Student: What is the target, and where does the binder sit on it?

Tutor: It is a transposase IS4-like domain-containing protein from Cyanophyceae, possibly just one domain of it. The site is mostly strands, with an adjoining loop and helical surface. All the structures and changes in binding here are computed rather than measured.

Student: The target sequence is: MLRDWRDTSLYLSLDTSGLWDLYCIIRVSVVYRGRAVPVGWRVIRHNSYSVKLGVYRDLLKRVAGLLPSGVKVVLLADRGFLDVDLMRYVRAELPWQYRIRVKGNFWFWQPEYGWRQIKQCHLGAGEALLLHQVRLNKTQSLDKVHLWFL

The starting design, a 94-residue minibinder, is: DRRLDIIFELEAFRDDIIELAERIERRIKDRADRKKHQRLVRKVRKSFDRFIRAIRAADDDGDDDYRRLKALAEKLAEDLNEFDDYMTRILRKL

Modelled complex:
Amino acid sequence: MLRDWRDTSLYLSLDTSGLWDLYCIIRVSVVYRGRAVPVGWRVIRHNSYSVKLGVYRDLLKRVAGLLPSGVKVVLLADRGFLDVDLMRYVRAELPWQYRIRVKGNFWFWQPEYGWRQIKQCHLGAGEALLLHQVRLNKTQSLDKVHLWFL
Amino acid sequence: DRRLDIIFELEAFRDDIIELAERIERRIKDRADRKKHQRLVRKVRKSFDRFIRAIRAADDDGDDDYRRLKALAEKLAEDLNEFDDYMTRILRKL
Repeated sequence: MLRDWRDTSLYLSLDTSGLWDLYCIIRVSVVYRGRAVPVGWRVIRHNSYSVKLGVYRDLLKRVAGLLPSGVKVVLLADRGFLDVDLMRYVRAELPWQYRIRVKGNFWFWQPEYGWRQIKQCHLGAGEALLLHQVRLNKTQSLDKVHLWFL
Repeated sequence: DRRLDIIFELEAFRDDIIELAERIERRIKDRADRKKHQRLVRKVRKSFDRFIRAIRAADDDGDDDYRRLKALAEKLAEDLNEFDDYMTRILRKL
């Protein structure tokens, strides 16, 4: 059982990049031996409005259809993808683990402590923090959030 | 310098997409599906190459360069999305 978990985990990254000032490329890649090999993408117009959750859900659902059944998936996303509805979709419907890559200056909120930065948690590089009843922005709350310190 | 970084990223992305497309093509059994796959990959490759070439060739302060780059970026975006939509359909058959 322990060997199966280690051997079957697949790491995906969710990233964006600019396509000149007018478009944004949303990419999902397989992370393997320090490389990110794209397996799904969507190009959208870059505007002052936020990208709708449906765009991310459609893309992730497409990528999920490419994967063997039974594989454990960890989706790695930067703080720019802090969206509770996206996290809930990923964890409940795919289902995949969802981890947010953070730096020491990242703020989060807990009922017992209020707002804190990751550096106050004394994590080393590559360590992860599992948070309960956490707020990652001023309008949304989430339980069981995994933060991965880089 | 910033232009060269953009070109490098675009070339890497193009090459990765083409490698993925070649792997998928080997798995397509239906002849009509394979021909469509090949057409879409050629469109994506051409759109990448034209855009990259235009970025390399763009000089100084030409308004014509700006309009051309904008049009080529739009074409690349359309072709990338068309190919991704197609991949969703074909991968359900494999």

How do they meet?

Tutor: Binder helix 3 runs past target W20, Y23, W41 to V43, R62 and L66. Helix 1 meets target I25, R27, P38 and W41, and helix 2 reaches L19 and W20. Each round mutates the parent, meaning the best binder so far.

Student: Which direction does predicted binding move with I17Q?

Tutor: Sharply downward. In helix 1, I17 rests against target W41. With glutamine, no reliable binding arrangement emerges, so its contacts are unknown. A polar amide probably replaces branched hydrocarbon poorly beside that ring.

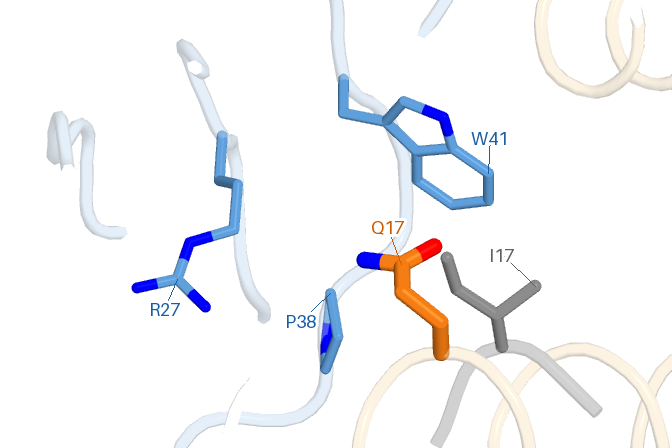
I17Q near target R27, P38 and W41, with the old side chain gray, the new one orange and target residues blue. Here and below, any dashes link polar atoms that lie close in one sampled model; the text counts only contacts that most of the models share.

Student: Is L69V predicted to bind less well than the parent?

Tutor: No, better binding is predicted. Both side chains touch target W20 from helix 3. With valine, binder I55 also reaches W20 and A73 meets target L19, while Y66 leaves W20. The shorter side chain may let its neighbors settle around the ring. L69V is carried forward.

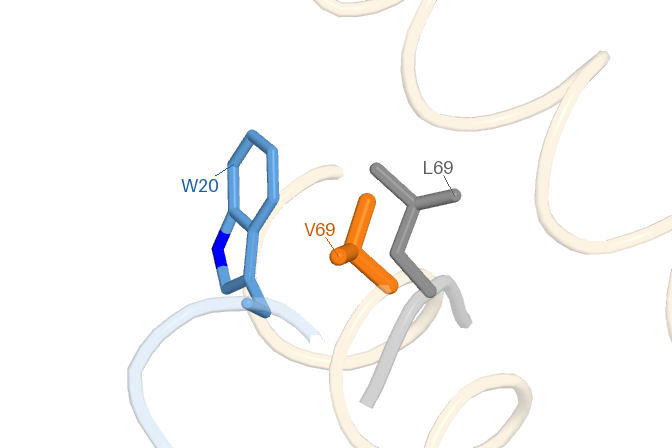
L69V beside target W20.

Student: Evaluate L80W: better binder, worse binder, or equivalent?

Tutor: A far worse binder, by prediction. L80, in helix 3, nestles against target W41 and V43 and makes a backbone hydrogen bond with W41. The variant cannot be placed with confidence, but a bulky indole plausibly overfills this space.

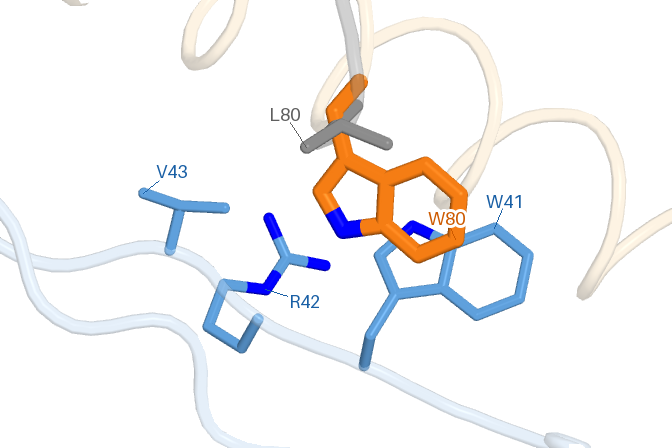
L80W laid onto the parent's pose, with target W41, R42 and V43.

Student: True or false: D16S changes predicted binding very little.

Tutor: True. Aspartate and serine both touch target P38 from helix 1, so the charge seems dispensable. Binder T88 loses a hydrogen bond to target R62 at no evident cost. The parent stays.

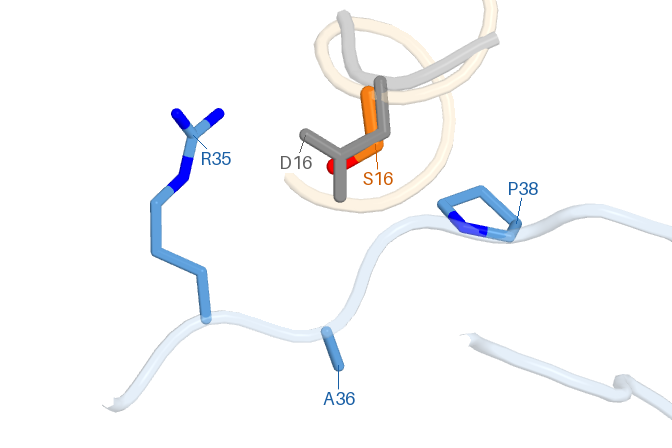
D16S with target R35, A36 and P38.

Student: Which way does L91M move binding in the predictions?

Tutor: Upward. Late in helix 3, methionine keeps leucine's contact with target L66, and its longer, flexible chain may fit there more comfortably. Binder I17 gains target P38, and binder R23 no longer sits near the like-charged target R35. These shifts may help, although binder A73 leaves target L19 and the T88 hydrogen bond goes. The parent now carries L69V and L91M.

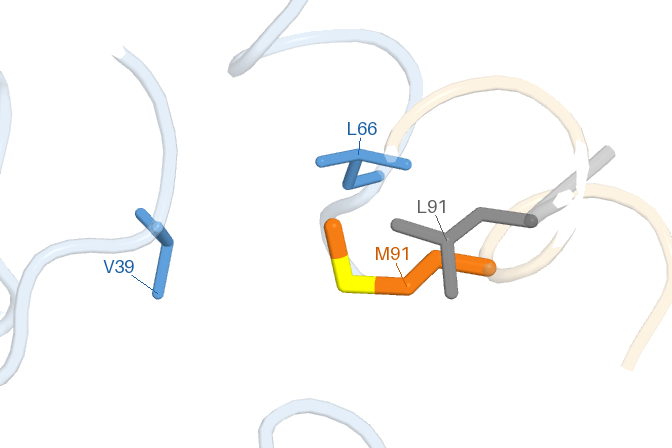
L91M with target V39 and L66.

Student: Would K70T be expected to weaken binding?

Tutor: No, comparable binding is expected. In helix 3, lysine lies against target L22, whereas threonine hydrogen-bonds to target W20. Binder Y66 and A73 also reach W20, but binder R23 again approaches target R35. Gains and losses may cancel, and K70 stays.

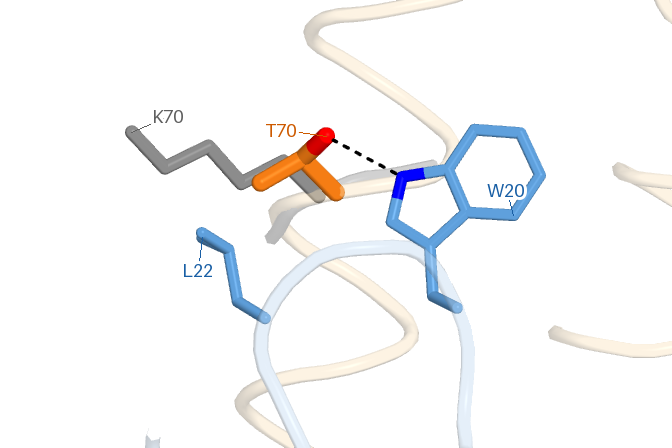
K70T with target W20 and L22.

Student: Is I17V a better, worse or equivalent binder?

Tutor: It is predicted to be much worse. Isoleucine now touches both target P38 and W41, while valine, one carbon shorter, keeps only W41. Binder L20 and M87 move against W41 and T88 meets target R62, without making up the loss. Being hydrophobic is apparently not enough here, and reach seems to matter too.

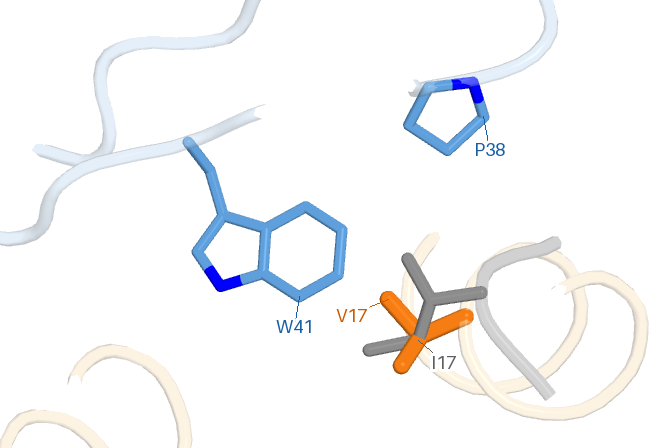
I17V with target P38 and W41.

Student: True or false: R92K makes little difference to modelled binding.

Tutor: True. Near the end of helix 3, arginine only grazes target R62, G65 and L66. Lysine keeps the positive charge and rests against L66, but that peripheral contact appears to add little. R92 stays.

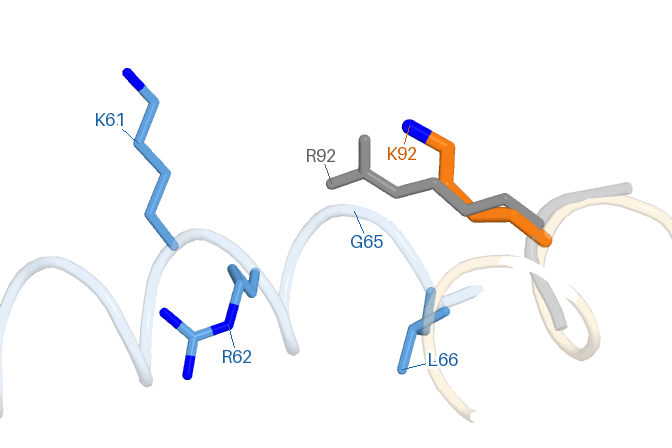
R92K with target K61, R62, G65 and L66.

Student: Where does predicted binding go with M87S?

Tutor: Downward. M87, in helix 3, only brushes target W41, and serine has no lasting contact with the target. Binder I17 loses target P38, although L20 gains W41 and A73 gains target L19. Methionine may matter indirectly, by supporting the side chains around it.

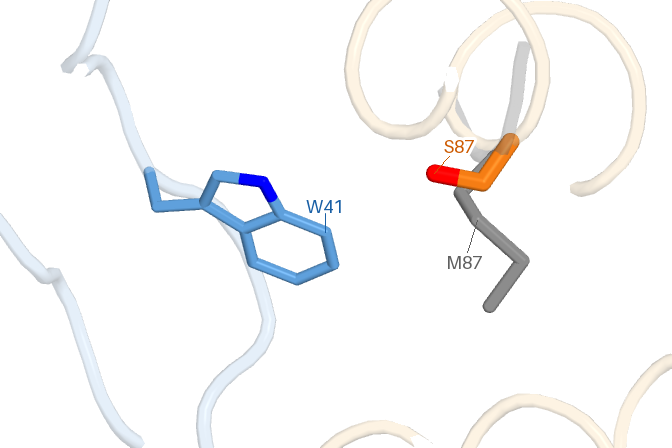
M87S beside target W41.

Student: Is weaker binding predicted for E74K?

Tutor: No, similar binding is predicted. Either side chain just skims target Y23 from helix 3, and binder R3 picks up target W20 in the variant. The starting design has a salt bridge from E74 to target R45, but this parent lacks it, which may explain why reversing the charge is tolerated. E74 stays.

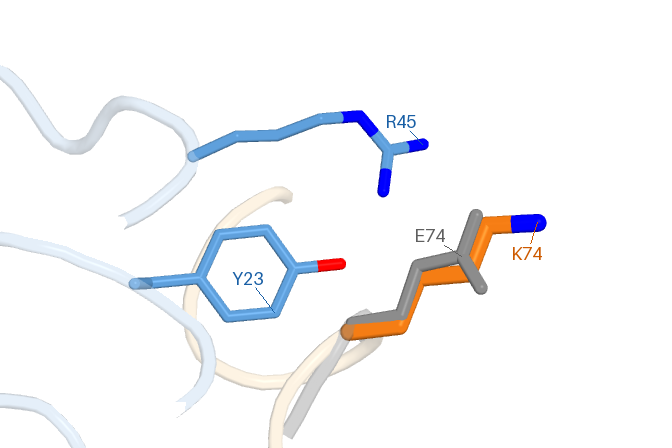
E74K with target Y23 and R45.

Student: How does I55R rate: better, worse or equivalent?

Tutor: Equivalent, by prediction. From helix 2, arginine touches target W20 just as isoleucine does, and binder Y66, K70 and A73 join it there. Arginine's long chain and flat charged tip can both lie against an aromatic ring, which may make it an adequate substitute. I55 stays.

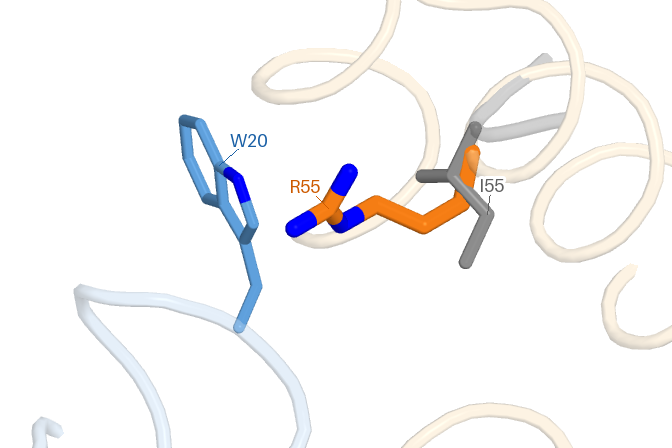
I55R beside target W20.

Student: True or false: N81S leaves predicted binding nearly unchanged.

Tutor: False; it deteriorates greatly. N81, in helix 3, lies against target R42 and V43 and hydrogen-bonds to the backbone of V43. Serine yields no trustworthy model of the complex. It can form hydrogen bonds too, but is probably too short to make this one.

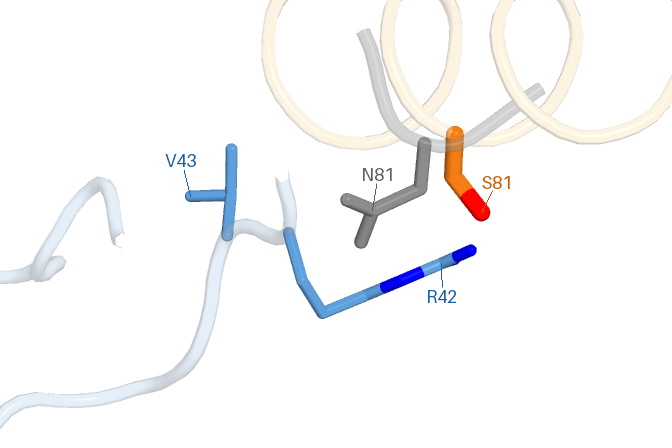
N81S laid onto the parent's pose, with target R42 and V43.

Student: Which direction does D16L take predicted binding?

Tutor: Neither; it stays flat. Leucine touches target P38, as aspartate and serine do. Charged, small polar and hydrophobic side chains all fare alike, suggesting an undemanding position. D16 stays.

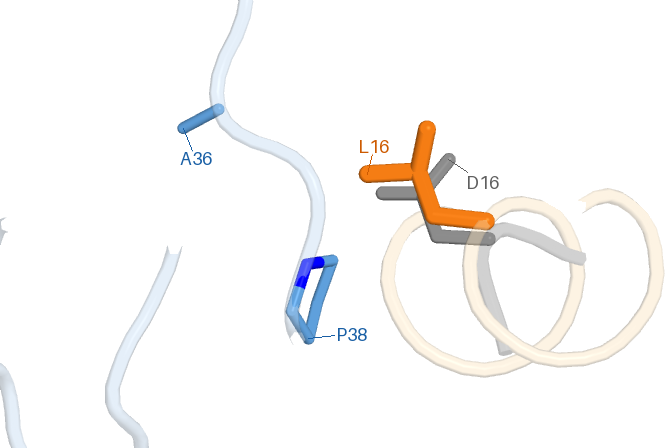
D16L with target A36 and P38.

Student: Would R27Q be expected to bind less well than the parent?

Tutor: No, about equally well. Binder R27, in helix 1, sits near target R3, another positive charge. Glutamine removes that pairing and makes no steady contact of its own. Any repulsion is presumably mild, perhaps screened by water, and the parent is kept.

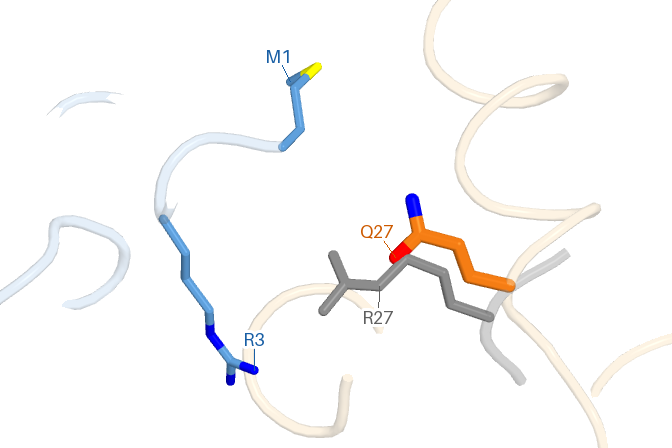
Binder mutation R27Q with target M1 and R3.

Student: Evaluate I17Y: better, worse or equivalent?

Tutor: Far worse in the predictions. Tyrosine touches target W41 and hydrogen-bonds to it, but gives up P38. Binder F13 loses both P38 and W41, and L10 loses target L19. New contacts from binder L20 to W41 and T88 to target R62 do not compensate. The large ring probably disturbs how helix 1 sits. As with glutamine and valine, isoleucine's particular shape seems to be missed.

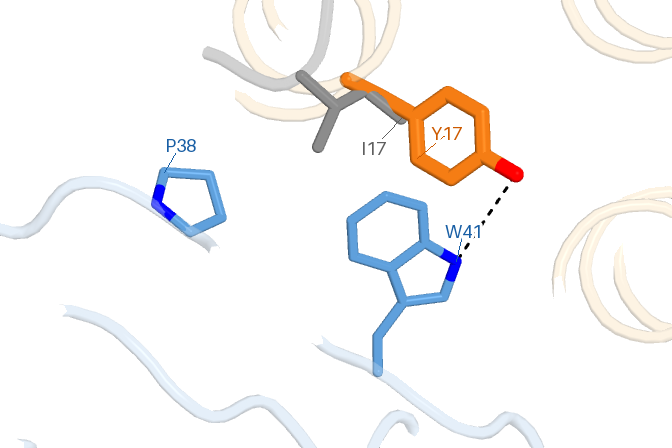
I17Y with target P38 and W41.

Student: True or false: M87L has little effect on computed binding.

Tutor: False; it worsens. Leucine makes fuller contact with target W41 than methionine does, binder L20 also reaches W41, and T88 meets target R62. Yet binder I17 loses target P38, just as with M87S. Methionine may preserve an arrangement that neither replacement does, so more direct contact need not mean a better design.

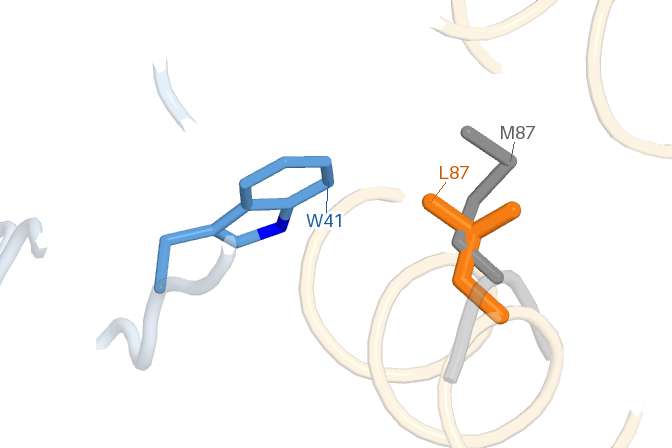
M87L beside target W41.

Student: Which way does predicted binding shift with E9L?

Tutor: It stays level. In helix 1, glutamate hardly reaches target S17, while leucine rests against it, and binder E74 regains its salt bridge to target R45. However, binder F51 and L76 lose target L19, and V69 loses target W20. This looks like an even trade, and E9 stays.

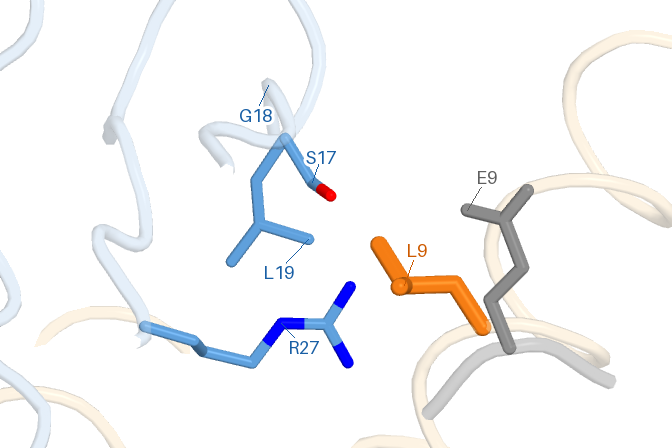
E9L with target S17, G18, L19 and R27.

Student: Would F83Q be expected to bind less well than the parent?

Tutor: Yes, much weaker binding is predicted. Both side chains touch target W41 from helix 3, but an amide is probably a poor substitute for a broad aromatic face. Binder L10 loses target L19 and I17 loses target P38, outweighing, it seems, the contacts M87 gains with W41 and T88 with target R62.

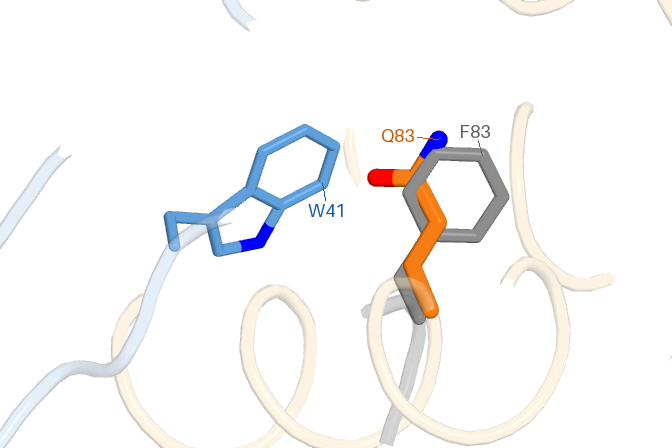
F83Q beside target W41.

Student: Which design comes out best overall?

Tutor: The one carrying L69V and L91M. It is predicted to bind far better than the starting design, and its interface is modelled with confidence.

Its sequence is: DRRLDIIFELEAFRDDIIELAERIERRIKDRADRKKHQRLVRKVRKSFDRFIRAIRAADDDGDDDYRRVKALAEKLAEDLNEFDDYMTRIMRKL

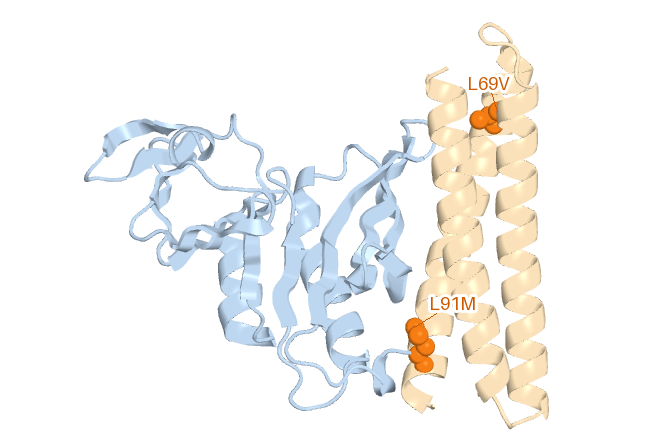
The whole final complex, with the target pale blue, the binder pale orange and the side chains that differ from the start as orange spheres.

Student: So what does this target want from a binder?

Tutor: The predictions favor closely fitted hydrophobic side chains around target W41: isoleucine at binder position 17, reaching P38 as well, leucine at 80 and phenylalanine at 83. Methionine at 87 is preferred to serine or leucine despite its light contact. Asparagine is favored at 81, where it hydrogen-bonds to the backbone of target V43.

On either side, the predictions prefer valine to leucine at 69, against target W20, and methionine to leucine at 91, against target L66. Binder F13 covers target I25, R27, P38 and W41, while D84 forms salt bridges with target R42 and R62, and D85 with R42. These three are never mutated, so their importance is inferred from contacts alone.

Binder positions 9, 16, 27, 55, 70, 74 and 92 accept the substitutions tried with no clear predicted gain. What the predictions disfavor is a polar replacement at 17 or 83, a larger ring at 17 or 80, and a shorter side chain at 17 or 81. An added contact is no reason by itself to expect better binding, especially if it disturbs the fit around target P38 and W41.